# Mutating a minibinder against a Rhizoctonia solani transmembrane protein

A site built largely from helices, with oily side chains lying beside polar and charged ones, poses a problem of balance: a binder has to cover the nonpolar surface without burying polar groups that have no partner. The target here was a transmembrane protein from Rhizoctonia solani, and the binder was an 86-residue minibinder.

Target sequence: MIFTTAFVVAAAAVGSSAQSLSSLSASCQAAGAAVLTGPAGTCLGVAGLVNVAMTNSSQSLVSPINNWLASTCAQPACTNGTIDSALGNITSGCESDLNSIGITSGTWSDISDYVKEWYPIGRQVACLKEGNDFCVTKTLQDIENWVGQPLSKNTIKTVVPKLVSTGTEIPSNLTCTDCTHAAYSLIRPHLSESQRGTWDRFVSGQCGSGSGYTDGTTPAGIVQSANAATQGTANGAISTFGAWSTSALLAGVASIAALAL

Starting binder: MRARERFEEIRRRYEELKRETGDPELAYHDYMLNLLLASITAEPDEDEEVLRAWRENAGEAPTRREPVEFRFFMLLAMVLRPILRA

A model of the two together, with the target as the first chain:
Amino acid sequence: MIFTTAFVVAAAAVGSSAQSLSSLSASCQAAGAAVLTGPAGTCLGVAGLVNVAMTNSSQSLVSPINNWLASTCAQPACTNGTIDSALGNITSGCESDLNSIGITSGTWSDISDYVKEWYPIGRQVACLKEGNDFCVTKTLQDIENWVGQPLSKNTIKTVVPKLVSTGTEIPSNLTCTDCTHAAYSLIRPHLSESQRGTWDRFVSGQCGSGSGYTDGTTPAGIVQSANAATQGTANGAISTFGAWSTSALLAGVASIAALAL
Amino acid sequence: MRARERFEEIRRRYEELKRETGDPELAYHDYMLNLLLASITAEPDEDEEVLRAWRENAGEAPTRREPVEFRFFMLLAMVLRPILRA
Repeated sequence: MIFTTAFVVAAAAVGSSAQSLSSLSASCQAAGAAVLTGPAGTCLGVAGLVNVAMTNSSQSLVSPINNWLASTCAQPACTNGTIDSALGNITSGCESDLNSIGITSGTWSDISDYVKEWYPIGRQVACLKEGNDFCVTKTLQDIENWVGQPLSKNTIKTVVPKLVSTGTEIPSNLTCTDCTHAAYSLIRPHLSESQRGTWDRFVSGQCGSGSGYTDGTTPAGIVQSANAATQGTANGAISTFGAWSTSALLAGVASIAALAL
Repeated sequence: MRARERFEEIRRRYEELKRETGDPELAYHDYMLNLLLASITAEPDEDEEVLRAWRENAGEAPTRREPVEFRFFMLLAMVLRPILRA
């Protein structure tokens, strides 16, 4: 169930349209534009995100997301300096907008550290491939086939919430794959010892005890396609429970979406 | 289902999951994800209900580090919701 919710929310996060910022202050809109036209726009693949966002509300988001991944994974990662500059533009231009939802300067520095920790991990997960297929795209395609409708903005808005609220579980053969094994092997080292215990139990319960999904290995046939040109190691000392398996994709994608706005 | 009813159901599920599993961190993670999904899919005229749900629940994290994650998910909801609904 948590796995199901996570994959669906990640798809929703990427599938948002590039729209209406008209309710934000003029200074916040200017800050967003500065981020999109600056270095962050290049390393986050804003052109591809615009294409995802412009997708017709009834059309599947799987192919647009795949195209965004292909371009983004080929680019060098955003550096911490690029992330800091983009977040600095947002805080200076959007302070009153952020304060209206309870996000103050102290909270923002904690969110900034969280984004810088999890962006590299989320990017590495997003850029995993099995053969020529991105793991994210392959998993979304399998879920789309299981749902029997395009994973579109309309489906995410109407069908997906009902599946989650009724406790409908995605079959384990769609969620317990070499792709998800590889994704967890990237996430697991960044979990605290307590969180690792919790998530190891969850994964073992979902995918079977002794399945090897918690062994920290990348299955044969899974390849990292992320361009390694710029990045450094993530500092893995920070641990938050809700960020882990679900949120490595969510944090990476959502950081990109939040920075792009 | 309207956002108010959905948020109430998500809270009942959170309390139930805490009791059934004895694992407050797992239950809290499920809770945050359901809040996020409900927030981004709520009807366009429900912005105030969405904001209220996040403000009212900001202090319920089981550890000190979950408040950062909770606020990040709140930010995520506020960014993604107008995009998905537009």

All structures and outcomes below are predictions from a structural model, and none was verified by measurement. Each step mutated the running best, the best design up to that point, and was compared with it. Only improvements were carried forward. Residues belong to the binder unless identified as the target's.

1. What R6K+L51F did, basically, was reduce predicted binding. R6 in helix 1 had grazed target P161, and L51 in helix 3 had grazed target I101. The mutant could not be placed reliably on the target, so its contacts offered no explanation.

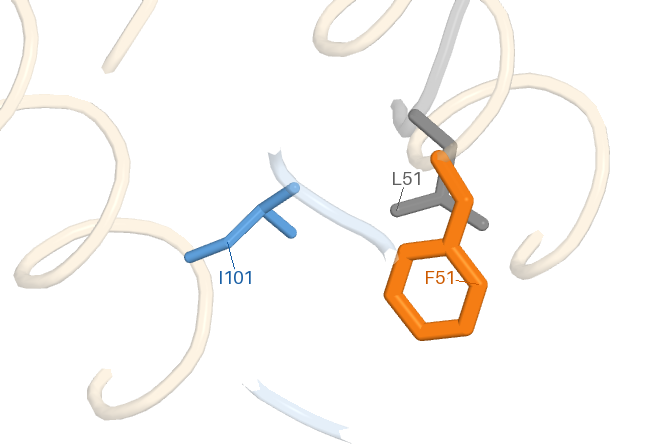
L51F is shown with target I101, with the old side chain in gray, the new one in orange and the target in blue. The close-ups each come from a single predicted structure, whose polar contacts are dashed; the description keeps to bonds found in a majority of the models.

2. The complex bearing V68N+I83A was likely looser than with the running best. In helix 4, V68 had rested against target D110, I111 and Y114, and I83 against target S16, S17 and L261. No dependable binding arrangement emerged afterward. Making one side chain polar and shortening the other plausibly removed useful nonpolar surface.

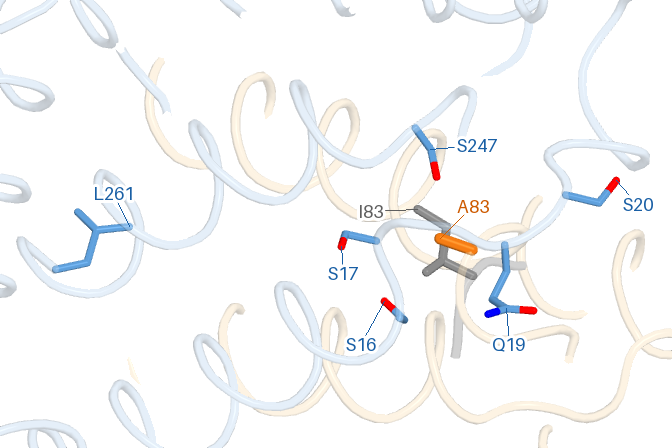
I83A is shown with target residues including S16, S17 and L261.

3. With E16R+R85N in place, the target was predicted to be engaged better than by the running best. Position 16 in helix 1 had no lasting target contact before or after. R85 in helix 4 had none either, but N85 hydrogen-bonded to target K157, and R71 gained contact with target I111. A neutral amide may suit a neighboring lysine better than a positive arginine does, although R85N was not tested alone. Both mutations were kept.

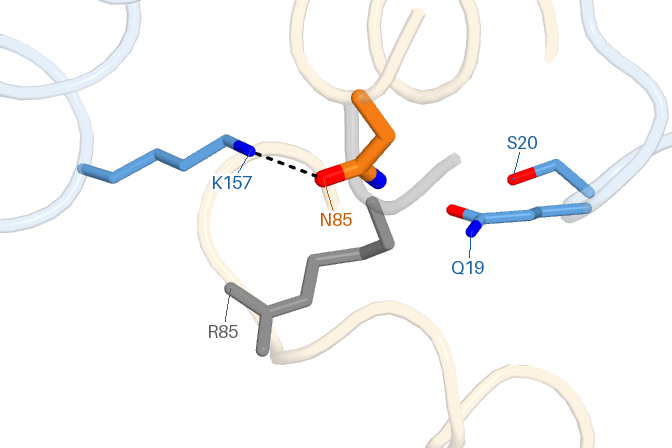
R85N is shown with target Q19, S20 and K157.

4. What D47L+P82S+L84E did was weaken predicted binding. D47 in helix 3 had brushed target S20, while L47 found no steady partner. In helix 4, P82 had leaned on target S20, whereas S82 only skimmed that region. L84 had lain against target K153, I156 and K157, with a backbone hydrogen bond to the last; E84 bonded to target S16 instead. T41 and N85 also lost hold of target K157. Glutamate may look attractive near lysines, but leucine's nonpolar contact was possibly worth more.

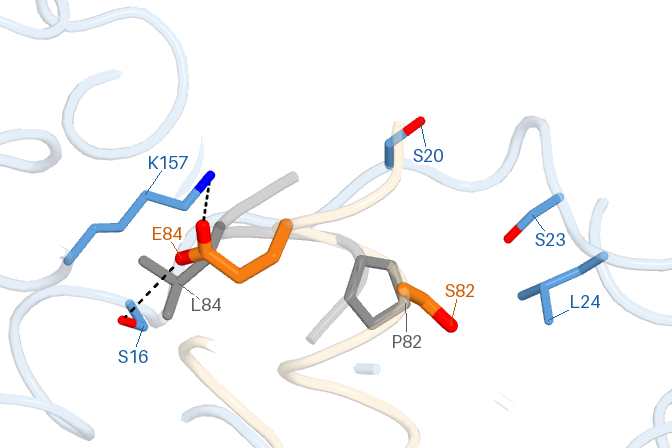
L84E and P82S are shown with target S16, S20 and K157, with the old binder laid onto the new pose.

5. The complex bearing P82A was likely tighter than with the running best. Proline had sat against target S20, while alanine met the nonpolar target L21. The binder shifted, giving up R55's hydrogen bond to the backbone of target S100 and R71's contact with target I111. Alanine restores the backbone NH that proline lacks, so a more regular helix 4 may have helped alongside the new contact. P82A was kept.

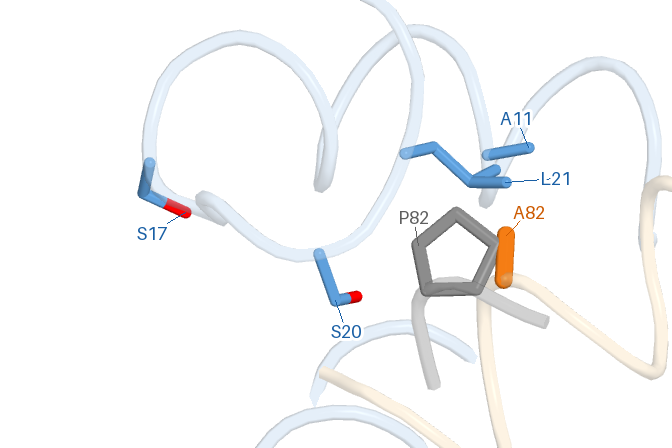
P82A is shown with target A11, S17, S20 and L21.

6. With R6K+E69L in place, modelled engagement of the target was worse. L69 in helix 4 settled against target Y114 and W244, where glutamate had only grazed the tyrosine. K6, however, lost arginine's faint contact with target P161, and the shifted binder parted L37 from target V160 and A82 from target L21. These losses may have outweighed the added hydrophobic contact.

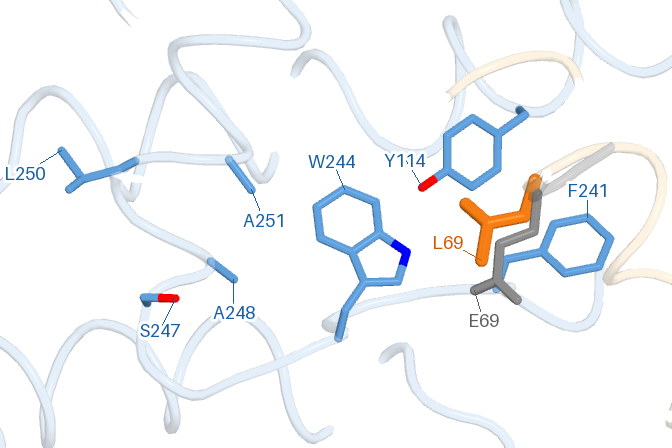
E69L is shown with target residues including Y114, F241 and W244.

7. What L76I+A82L+A86V did was sharply reduce predicted binding. I76 in helix 4 lost leucine's light touch on target T4 and F7, and L82 met target S20 in place of L21. At the binder's tail, A86 had nestled against target A53 and made a backbone hydrogen bond to target K153; V86 merely brushed the alanine. R55 regained its hydrogen bond as the binder moved, but R71, L75 and L84 lost contacts. Extra bulk or branching may have unseated helix 4.

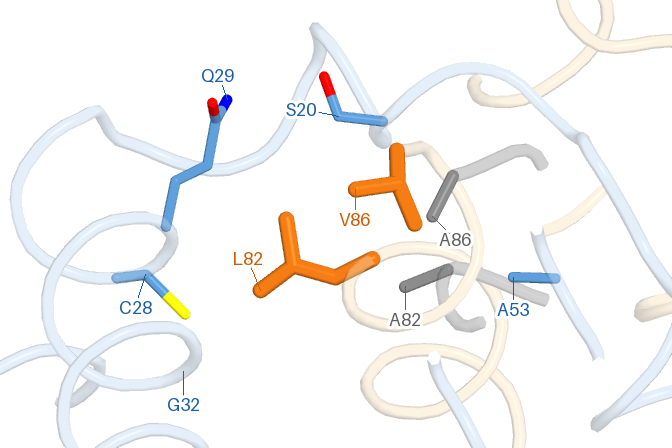
A86V and A82L are shown with target residues including S20 and A53, with the old binder laid onto the new pose.

8. The complex bearing L26R was likely about as tight as the running best. L26 in helix 2 had rested on target T198, which arginine scarcely reached after the binder shifted. That leucine contact apparently contributed little.

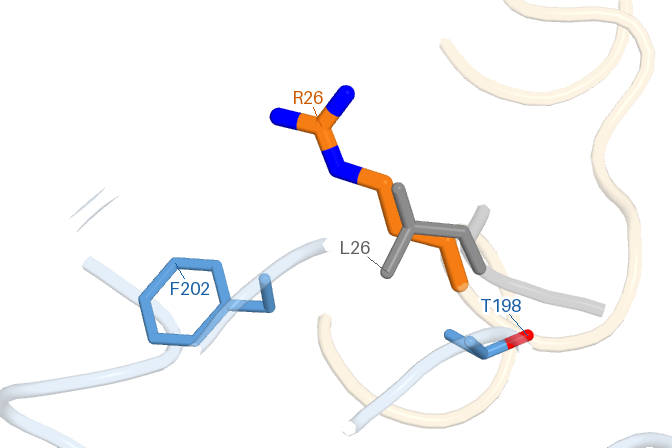
L26R is shown with target T198 and F202.

9. With R6Y in place, the target was predicted to be engaged about as well as before. The binder moved, and tyrosine lay against target P161 and V164, where arginine had only grazed the proline. An aromatic ring suits such nonpolar neighbors, yet the added contact brought no clear gain.

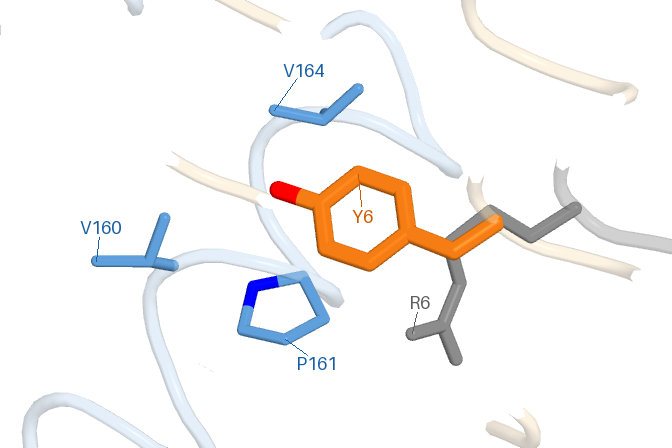
R6Y is shown with target V160, P161 and V164.

10. What L75F did, basically, was lower predicted binding. L75 in helix 4 had fitted against target I103 and I111. Phenylalanine kept target I103 but exchanged I111 for L98, and H29 lost contact with target W199 as the binder shifted. Both side chains are hydrophobic, so the ring's size and shape were the probable difficulty.

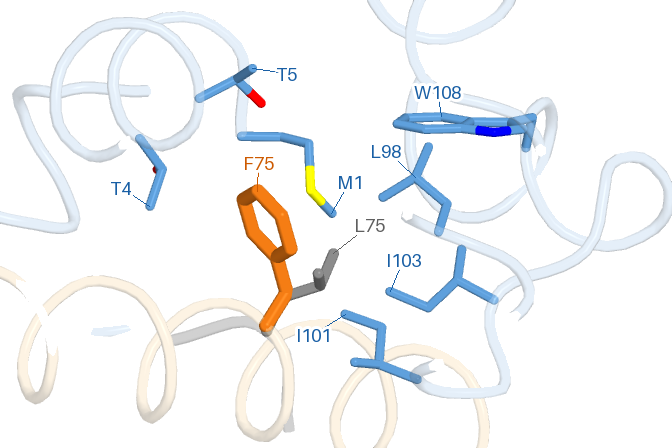
L75F is shown with target residues including L98, I103 and W108.

11. The complex bearing R81S was likely far looser than with the running best. R81 in helix 4 had no persistent target contact, and serine only skimmed target S16 and L21. In the altered pose M78 gained target I101, but L51 lost it, A82 lost target L21, and L84 lost target K157. Direct contacts at position 81 did not explain so large a drop. Arginine favors helices more than serine does and may have supported the binder's own structure.

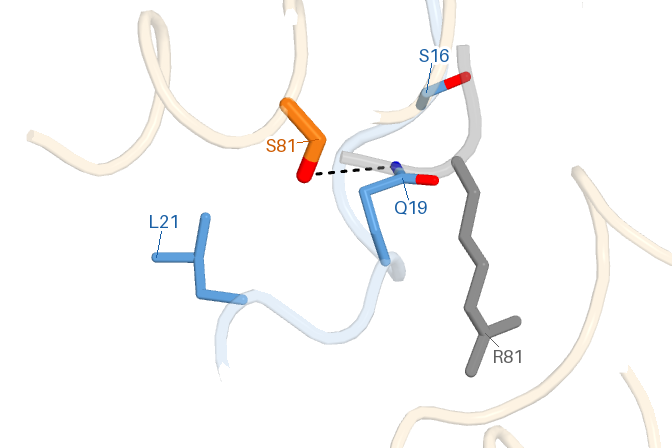
R81S is shown with target S16, Q19 and L21, with the old binder laid onto the new pose.

12. With L26Y in place, modelled engagement roughly matched the running best. Tyrosine traded leucine's firmer contact with target T198 for glancing ones with target T198 and F202, while H29 slipped away from target W199. As in step 8, position 26 appeared tolerant.

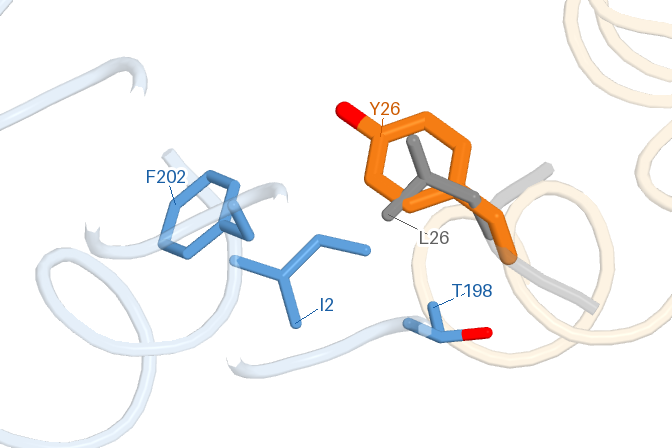
L26Y is shown with target I2, T198 and F202.

13. What F72I did was leave predicted binding about as it was. F72 in helix 4 had spanned target M1, T4, Y114 and V115. After a shift, isoleucine contacted target I111 and Y114, while L75 lost target I111. A smaller hydrophobic side chain seemed sufficient here, but without a gain, F72 stayed.

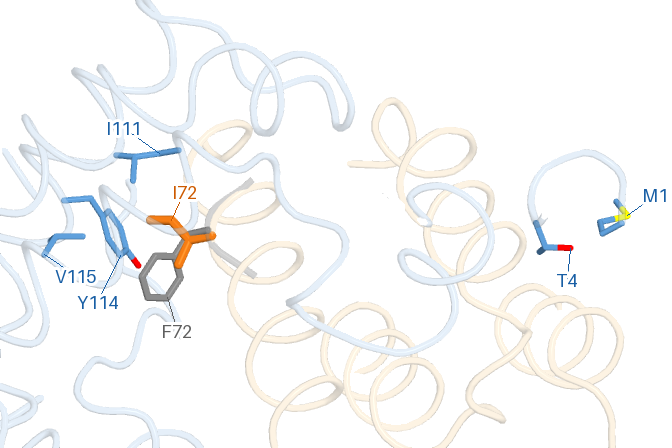
F72I is shown with target M1, T4, I111, Y114 and V115.

14. The complex bearing E25Q was likely little different from the running best. Both glutamate and glutamine at this helix 2 position hydrogen-bonded to target S194, although the binder moved and L84 lost contact with target K157. A serine hydroxyl can pair with either side chain, which suggested that the charge was dispensable.

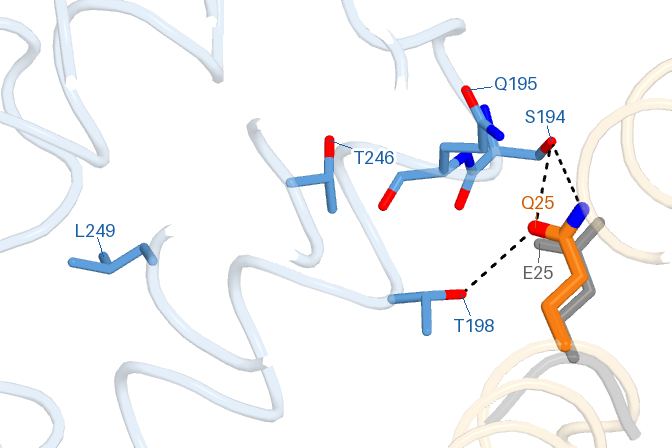
E25Q is shown with target residues including S194, Q195 and T198.

15. With D30K+R65D+M74Q in place, the target was predicted to be engaged far better. D30 in helix 2 had lacked a stable partner, whereas K30 lay against target F202, a ring that suits lysine's long carbon chain. In a loop, D65 gave up arginine's slight contact with target Q195. In helix 4, M74 had leaned on target I101 and I103, while Q74 hydrogen-bonded to the backbone of target I101. The repositioned binder also brought its own M1 against target S165, and R6 both contacted target V164 and hydrogen-bonded to target S165. The gain could not be assigned to any one mutation, and all three were kept.

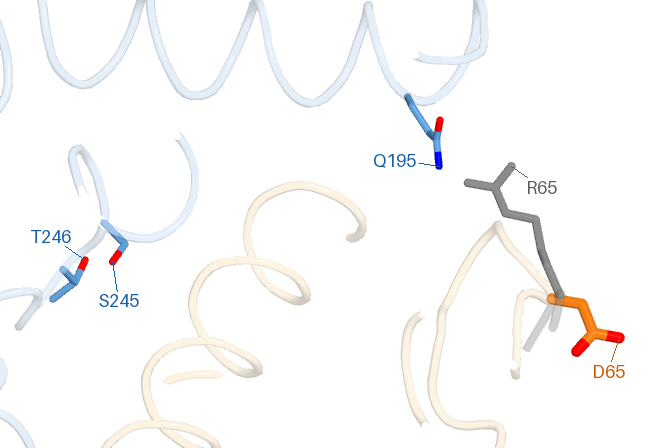
R65D is shown with target Q195, S245 and T246.

16. What V79P did, basically, was leave predicted binding unchanged. V79 in helix 4 had sat against target F7 and V8, while proline met target A11. The binder shifted, separating E69 from target Y114, F72 from target M1, and M78 from target I101. Proline usually disturbs a helix, and the contacts did not explain why it was tolerated.

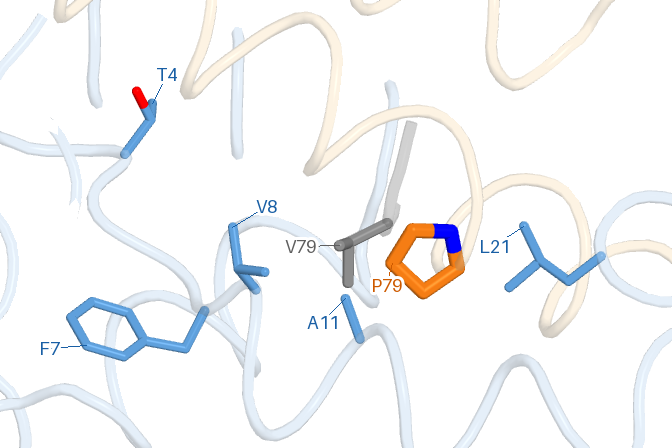
V79P is shown with target residues including F7, V8 and A11.

17. The complex bearing L26R+V79P+L80V was likely far looser than with the running best. L26 had by now settled on target F202, but R26 only brushed target T198 and F202. P79 kept target F7 without V8, and V80 in helix 4 scarcely reached target F7, against which leucine had rested. T41 gained target K157 in the shifted pose, but the binder's M1 and R6 lost their gains from step 15. V79P alone had been neutral, as had L26R on an earlier design, so suspicion fell on L80V or on the combination.

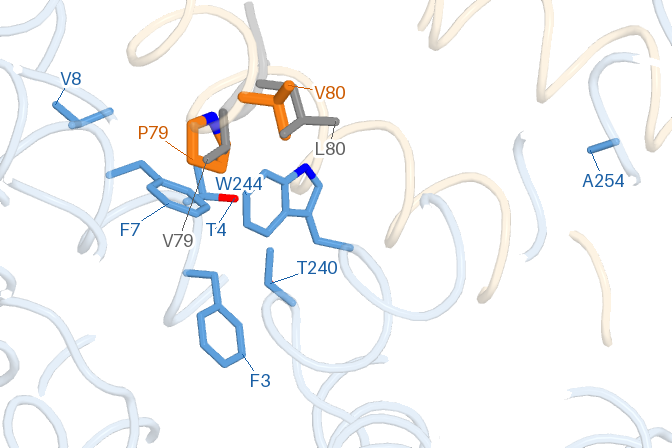
V79P and L80V are shown with target residues including T4, F7 and V8.

The best design overall came from step 15. It carried E16R+D30K+R65D+M74Q+P82A+R85N, had a confidently modelled interface, and was predicted to bind far better than the starting binder.

Final binder: MRARERFEEIRRRYERLKRETGDPELAYHKYMLNLLLASITAEPDEDEEVLRAWRENAGEAPTRDEPVEFRFFQLLAMVLRAILNA

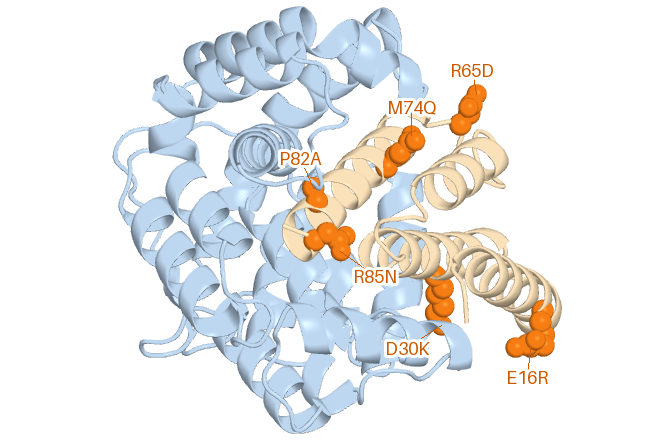
The whole final complex is shown with the target in pale blue, the binder in pale orange and the side chains that differ from the start as orange spheres.

The predictions favored a binder with a largely hydrophobic face on helix 4. V68, F72, L75 and M78 covered the target patch around I101, I103, W108, I111 and Y114, while L76, V79, L80 and I83 gathered around target F7. Leucine was preferred to phenylalanine at 75, and alanine to proline at 82, beside target L21. L84 lay along target K153, I156 and K157. Helix 2 added L37 and T41 near target V160, and H29 and the long side chain of K30 against target W199 and F202, respectively.

Around this core, the favored design offered polar partners: amides at 74 and 85 for the target's I101 backbone and K157, arginines at 6 and 13 for the target stretch from P161 to S165, and D23 for a salt bridge with target R201. Their individual contributions were not isolated. Positions 25, 26, 72 and 79 tolerated the single replacements tried, without benefit.

The predictions argued most directly against phenylalanine at 75 and serine at 81, even though R81 had no steady target contact. With less certainty, because these mutations came in groups, they also argued against a polar residue at 68, a charge at 84, shorter side chains at 80 and 83, and extra bulk at 82 and 86.